# Fitting a nanobody to charged helices and a strand segment

This site asks a binder to handle charge and grease side by side. Its helices mix glutamates, lysines and glutamines with aliphatic and aromatic residues, and a neighbouring strand segment places acids among small and branched hydrophobic side chains. Covering the nonpolar surface risks stripping water from the charges beside it.

The target is a solute-binding protein family 3/N-terminal domain-containing protein from Agarivorans. Every structure and every effect on binding described here is computed, not measured.

Target sequence: MATLKASCLSASLALSLPAQGVELVFNTYLDPPYVIQDQRELAGVNIEVYELLKKHSNLDISIRLLPLKRAYLMALESPNNCVFAIERSQARESSFTWISPMYISRYAIYQPQQSFTPLSSVADLQQLKIGSYLGSGIGEYLESLGVEVDLAKTNLNSAKKLQRQRTQAWASDILSSAYVHYHYSLGIQKQGFDFYSSLRAIACNKDSDAGALQKLQTSLNQLQKSGKISKILASYEQQYQVDLGL

Starting nanobody: EVQLVESGGGVVQPGRSLRLSCAASGFTFSFYTMHWVRQAPGKGLEWIGNINSVDIKRYNPSLKSLVTISRDDSTNTLYLQMNSLRAEDTAIYYCARPREGAPPPNPDGFDSWGKGTLVTVSS

Structure prediction before any mutation:
Amino acid sequence: MATLKASCLSASLALSLPAQGVELVFNTYLDPPYVIQDQRELAGVNIEVYELLKKHSNLDISIRLLPLKRAYLMALESPNNCVFAIERSQARESSFTWISPMYISRYAIYQPQQSFTPLSSVADLQQLKIGSYLGSGIGEYLESLGVEVDLAKTNLNSAKKLQRQRTQAWASDILSSAYVHYHYSLGIQKQGFDFYSSLRAIACNKDSDAGALQKLQTSLNQLQKSGKISKILASYEQQYQVDLGL
Amino acid sequence: EVQLVESGGGVVQPGRSLRLSCAASGFTFSFYTMHWVRQAPGKGLEWIGNINSVDIKRYNPSLKSLVTISRDDSTNTLYLQMNSLRAEDTAIYYCARPREGAPPPNPDGFDSWGKGTLVTVSS
């Protein structure tokens, strides 16, 4: 009886839960303060969420920094690759298996501090050349509305283009704009015209290991329920003295 | 006003362990990444590590095997556990809060420091 509880064979199968032999790769992009490269280390909101997800799921996950469009292509083309913390949208829905939501991003349109063009509706945007960045969901959204959009390589580059008067306004999420306001003197409004929100999520290749993706979704749900994702965002609200609408 | 008060320093023999504390007040401690930094005699500041608002920890690779950082948000207290102490661990140990608006774990700036607690590792 007790020796046939060399069901340790069964228990050893159960005890091999860690590292089921599947590695997930999170491809991410610079997006301060969500992703910042500090010398050789990554930091920011998304990196803290990544570390929580890795710890709680006990999955073999790695993260690497790429330009956004290349990160996006890795998730389109390569099994077990995901692009981490991108905007989820109807246009992107069928392209990926989504692990969602991570959090909500609120967006505003920002003008120079000495702007003379008050904004009160989305229709007012039609008369402006608005900066965004390559691969952004907010850029895609504005283009779908027929707005003239200038796509810079990064969100920060787009803010700098506004300073140089190469655009008339800058479309950014509120936390990124608070980061730019704190770290740069670009002469851009601190408070913008709020108009849009989107979900940030993990977009994984559709041929990825279903068991690993299900564990990842379960872990994200548990981290949301326990309030740990909200606590990360609250710490950045406190540090940047900004209201993200949480 | 922000206050950080370190304690627990003293003279210890090599190979022993020591736990330092940092009592925080004047800010919402639970929302901040908190850091430990030290300065050995005649040396510059050396970053030891940090702990963020959700207990994710990072360490200076050269010290990783010797130290553990923890926090108790209910008492607004940061801790540094040091093990297998060596003579080169003799230093003034400080806790520090990042300057307002600095992204964690950015070690490039702190806006608040304690007065430090001296640890002397000596036979």

Residues are numbered sequentially along each chain, not by an antibody scheme. All mutations are in the binder.

## 1. V54E

V54E, in CDR2, is predicted to bind worse than the starting design. The valine rests against the target's helical residues L52, K228, K231 and I232, whereas the glutamate design has no reliable pose. Despite the nearby lysines, this spot probably acts as a nonpolar pocket, lined partly by their hydrocarbon stems. V54 stays.

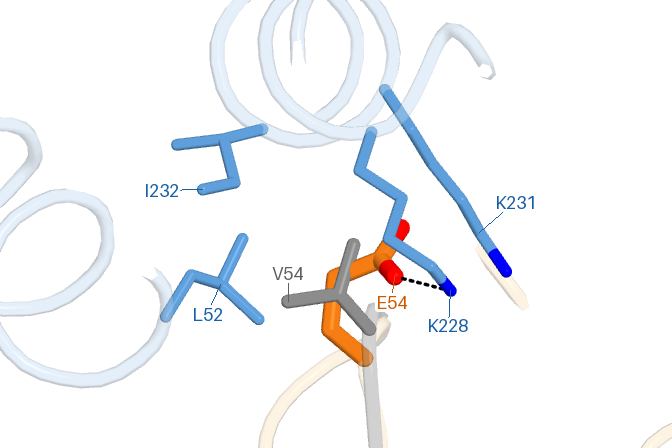
V54E, with the old side chain in gray, the new one in orange and target L52, K228, K231 and I232 in blue. The close-ups each come from a single predicted structure, whose polar contacts are dashed; the discussion ignores those that don't recur across predictions.

## 2. F31N/P104L

F31N/P104L is also predicted to bind worse than the start. In CDR1, F31 covers target A234, S235 and Q238, while P104 in CDR3 leans on target Y236. The mutant cannot be placed with confidence. Losing aromatic surface or loosening the loop could each explain the result, and neither mutation is kept.

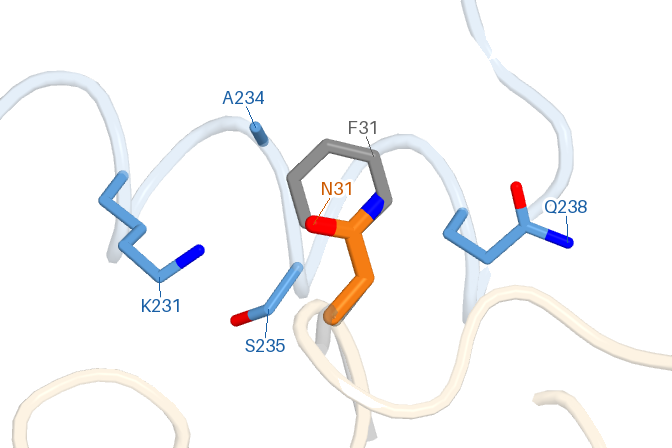
F31N beside target K231, A234, S235 and Q238.

## 3. S53F/I56P

With S53F/I56P in CDR2, the nanobody is predicted to bind worse, so the start is retained. S53 touches target K231 and makes a backbone hydrogen bond to it, and I56 lies against target E51 and L52. The new contacts are uncertain. Phenylalanine may be too bulky, or proline may distort the loop.

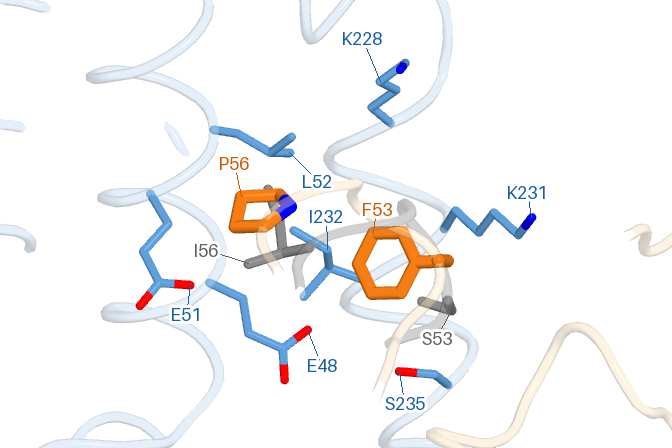
S53F/I56P laid onto the earlier pose, near target E51, L52, K231 and I232.

## 4. R58F

R58F gives a design that is predicted to bind worse. This CDR2 arginine forms salt bridges with target E41 and E51 and a hydrogen bond to the backbone of target L42, linking strand and helix. No dependable pose emerges for phenylalanine, which can make none of these bonds. That is the likely cost, and R58 stays.

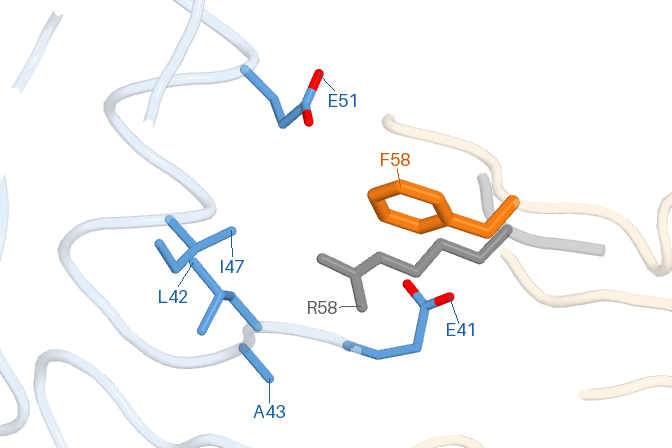
R58F among target E41, L42, A43, I47 and E51.

## 5. P104F

P104F is predicted to bind better and becomes the best design so far. Where proline meets target Y236, phenylalanine lies along the target's strand residues I36, Q37, D38, E41, L42 and A43. A broad, flat ring can cover both backbone and side-chain carbons. That apparently outweighs the losses elsewhere: binder Y32 and S53 stop packing against target Q238 and K231, respectively, and binder E100 loses its hydrogen bond to target Q241.

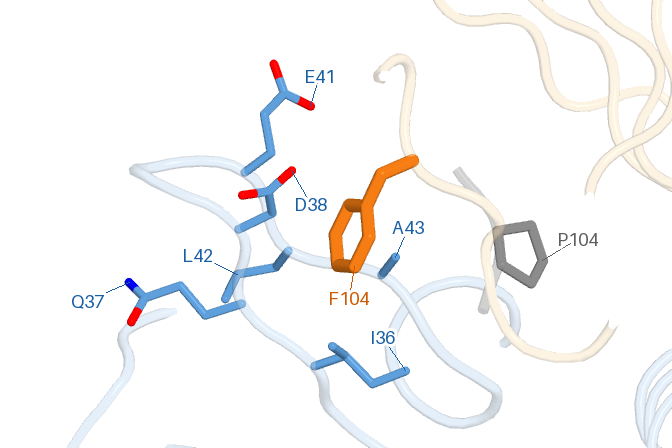
P104F, with the old binder laid onto the new pose, against target I36, Q37, D38, E41, L42 and A43.

## 6. S53D

Added to the P104F design, S53D is predicted to bind far worse and is dropped. Serine makes a backbone hydrogen bond to target K231, but the aspartate design has no trustworthy placement. An acid might seem a natural partner for that lysine. However, target E48 and I232 are also close, so repulsion or burial of the charge may dominate.

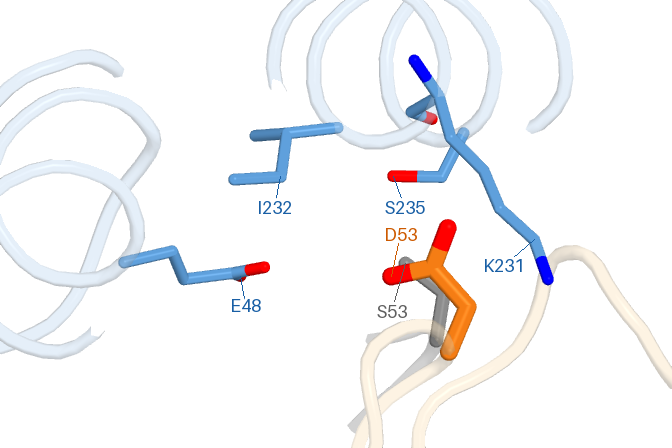
S53D laid onto the earlier pose, with target E48, K231, I232 and S235.

## 7. S53V/G101M

The S53V/G101M design is predicted to bind better, and both mutations carry forward. V53 keeps the backbone hydrogen bond to target K231 and adds packing against K231, I232 and S235. In CDR3, G101 only grazes the target, whereas M101 lies against target S235, Y236 and Q239, with a backbone hydrogen bond to Q239. Binder E100 trades its packing against target Y182 and Q239 for a hydrogen bond to H183. Both mutations add nonpolar contact, so either could supply the gain.

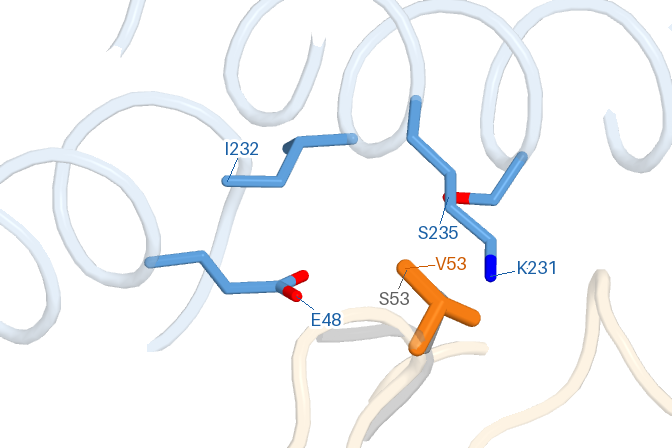
S53V beside target E48, K231, I232 and S235.

## 8. N52D/D55K

N52D/D55K is predicted to bind far worse than the best design so far and is discarded. In CDR2, N52 hydrogen-bonds to target E48, and the binder's D55 just brushes the target's K55. The mutant's pose is unresolved, but each change plausibly brings like charges together: aspartate near glutamate, and lysine near lysine.

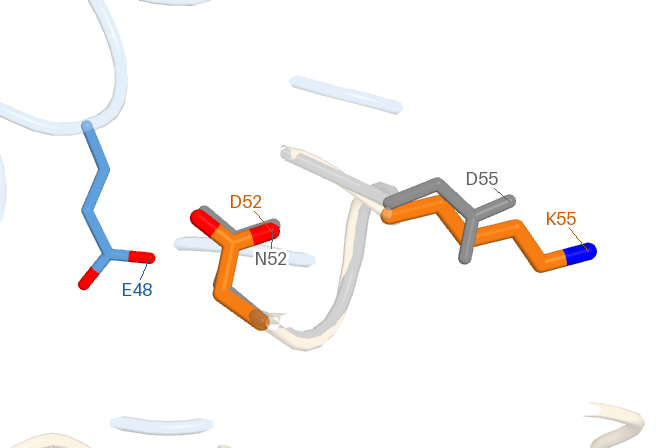
N52D/D55K laid onto the earlier pose, with target E48.

## 9. F31N/E100P

With F31N/E100P, the design is predicted to bind about as well as before, and the pair is not adopted. N31 retains target Q238 but gives up A234 and S235. P100 replaces glutamate's contacts at target H183 with packing against Y182, Q239 and Y240. Binder Y32 gains target Q238 and binder M101 gains target P33 and I36, while V53 loses its backbone hydrogen bond. Gains and losses may cancel.

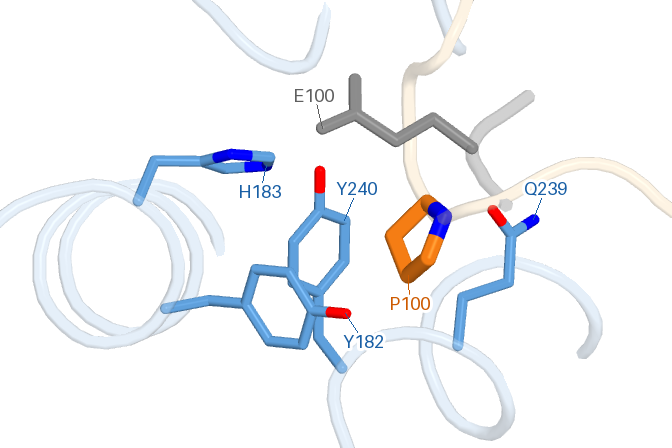
E100P among target Y182, H183, Q239 and Y240.

## 10. E100P/P103G

E100P/P103G is predicted to bind better, making it the best design so far. Where E100 contacts target H183, P100 sits against target Y182, Q239 and Y240 and makes a backbone hydrogen bond to H183. Position 103 loses its contact with target A43, and binder Y32 gains target Q238. Moving a proline along CDR3 may help the loop settle. Unlike design 9, this one also keeps F31, so the comparison isolates no single mutation.

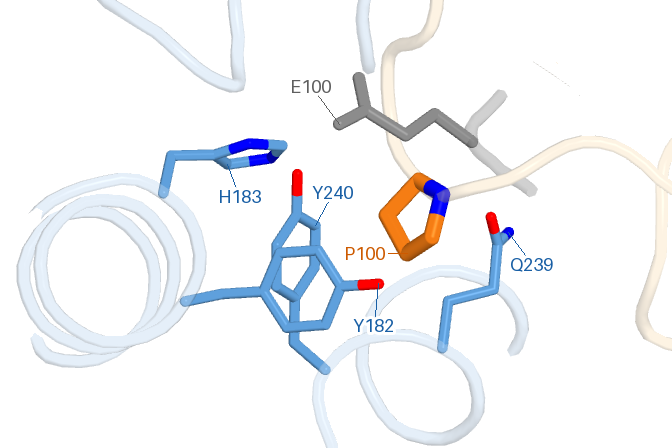
E100P with target Y182, H183, Q239 and Y240.

## 11. F31T/F104R

A nanobody carrying F31T/F104R is predicted to bind far worse. T31 still reaches target S235 and Q238 but loses A234. R104 touches only target D38, in place of phenylalanine's contacts with E41 and A43. Both changes replace a ring with a polar side chain, and poorer packing is a plausible cause. Both phenylalanines stay.

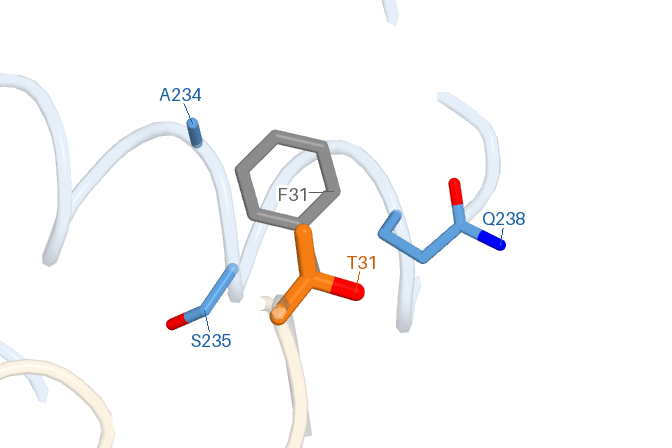
F31T against target A234, S235 and Q238.

## 12. M101G/A102Y

M101G/A102Y is predicted to bind better and is carried forward. By now M101 touches target P33, I36, A43, G44 and Y236, whereas glycine offers only a backbone hydrogen bond to target Q239. Neither alanine nor tyrosine at 102 has a stable contact, so the local contacts do not readily explain the gain.

Elsewhere, binder T28 gains a hydrogen bond to target Q238 as Y32 leaves it, and binder F31 and P100 gain backbone hydrogen bonds to target Q239 and Y240, respectively. The loops may sit more favorably against this helix.

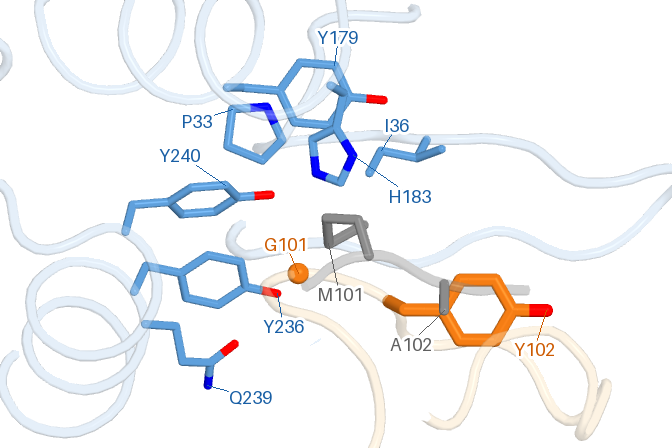
M101G/A102Y near target P33, I36, Y236, Q239 and Y240.

## 13. Y32T/F104Y

The pair Y32T/F104Y is predicted to bind worse and is set aside. Position 32, in CDR1, exchanges packing against target Q239 for a hydrogen bond to Q238. Of the strand surface that F104 covers, Y104 keeps only target E41, perhaps because its hydroxyl is hard to accommodate. Backbone hydrogen bonds at binder P100 and G101 rearrange, and F31 loses its contacts with target Q238 and Q239. Either mutation could be responsible.

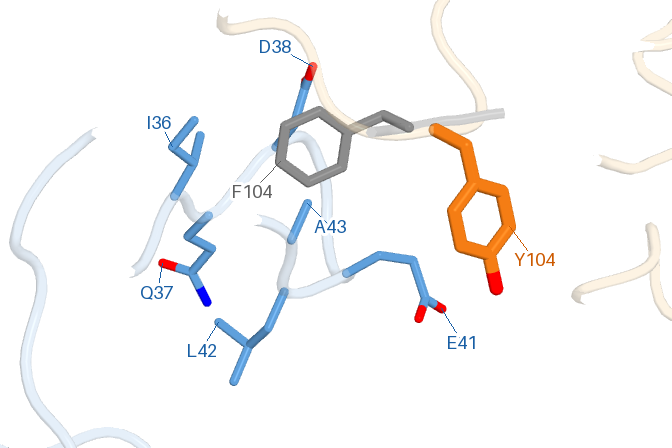
F104Y along target I36, Q37, D38, E41, L42 and A43.

## 14. Y32N

Y32N leaves predicted binding essentially unchanged, and the tyrosine is retained. Y32 rests on target Q239, while asparagine scarcely reaches Q238. Binder T28 also loses its hydrogen bond to target Q238, and P100 its packing against target Y240. The ring at 32 thus seems dispensable. This points toward F104Y as the cost in design 13, although threonine at 32 is not tested alone.

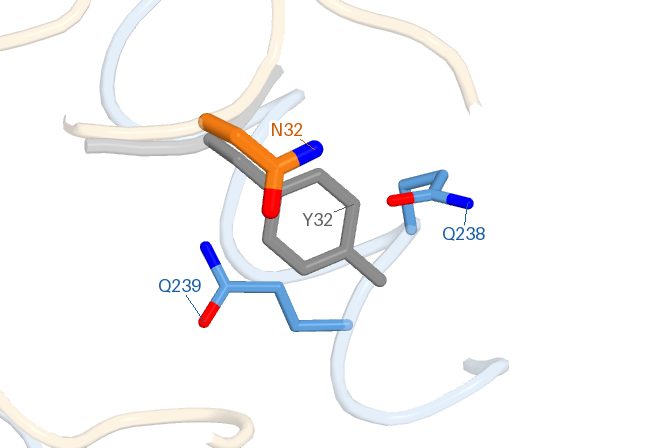
Y32N beside target Q238 and Q239.

## 15. P105R

With P105R, the nanobody is predicted to bind better, and this becomes the best design so far. The CDR3 proline makes only glancing contact with target E41. Arginine forms both a salt bridge and a backbone hydrogen bond with it, and binder R58 regains its own salt bridge to E41. Positive charge appears to suit this acidic part of the strand.

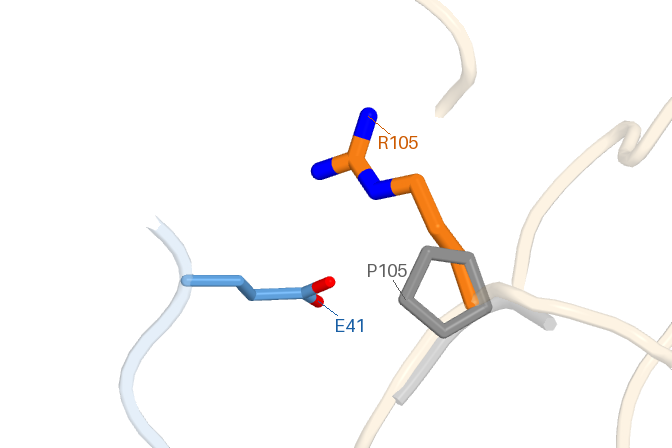
P105R next to target E41.

## 16. V53T/G101S

V53T/G101S is predicted to bind worse and is not kept. Threonine resembles valine in shape and preserves the backbone hydrogen bond to target K231, but loses the packing against K231, I232 and S235. S101 keeps the backbone bond to target Q239, touches Y236 and Y240, and hydrogen-bonds to Y240, while binder P100 loses its own bond to that residue. Lost nonpolar contact at 53 is a plausible cause, though serine's part cannot be separated.

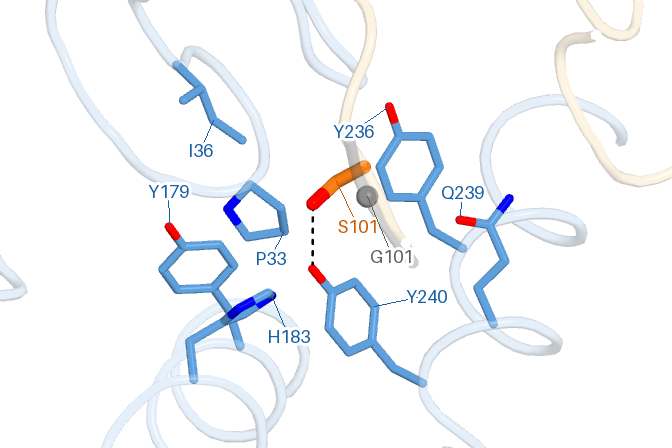
G101S near target Y236, Q239 and Y240.

## The resulting design

Design 15 is the best overall and is predicted to bind far better than the start, with a confidently modelled interface. It carries S53V/E100P/A102Y/P103G/P104F/P105R.

Final sequence: EVQLVESGGGVVQPGRSLRLSCAASGFTFSFYTMHWVRQAPGKGLEWIGNINVVDIKRYNPSLKSLVTISRDDSTNTLYLQMNSLRAEDTAIYYCARPRPGYGFRNPDGFDSWGKGTLVTVSS

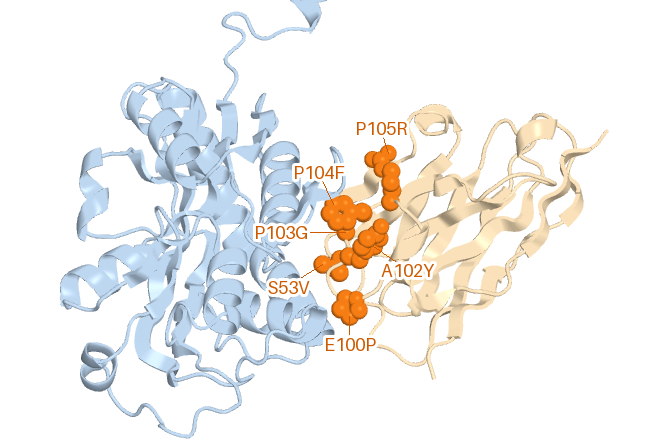
The whole final complex, with the target in pale blue, the binder in pale orange and the side chains that differ from the start as orange spheres.

## What this target wants

Along the target's strand segment, the predictions favor phenylalanine at binder position 104 and arginines at 58 and 105, facing target E41 and, for R58, also helical E51. Each choice is supported by a single mutation.

On the helical patch around target L52, K231 and I232, they favor compact aliphatic side chains: V54 and, on evidence from paired mutations, V53 and I56. Around these, binder N52 hydrogen-bonds to target E48, and framework D73 pairs with target K231.

Near target A234 to Y240, the favored arrangement is binder F31 with P100 and G101, combining packing with backbone hydrogen bonds. Binder Y102 and G103 accompany predicted gains without steady contacts, and position 32 tolerates asparagine.

The predictions argue against acids at 53 or 54 and against replacing the charge at 58 with a ring. With less certainty about individual causes, they also disfavor like charges facing target E48 and K55, and leucine, arginine or tyrosine at 104. A nearby lysine is not reason enough to add an acid, because the binder may be resting on its hydrocarbon stem.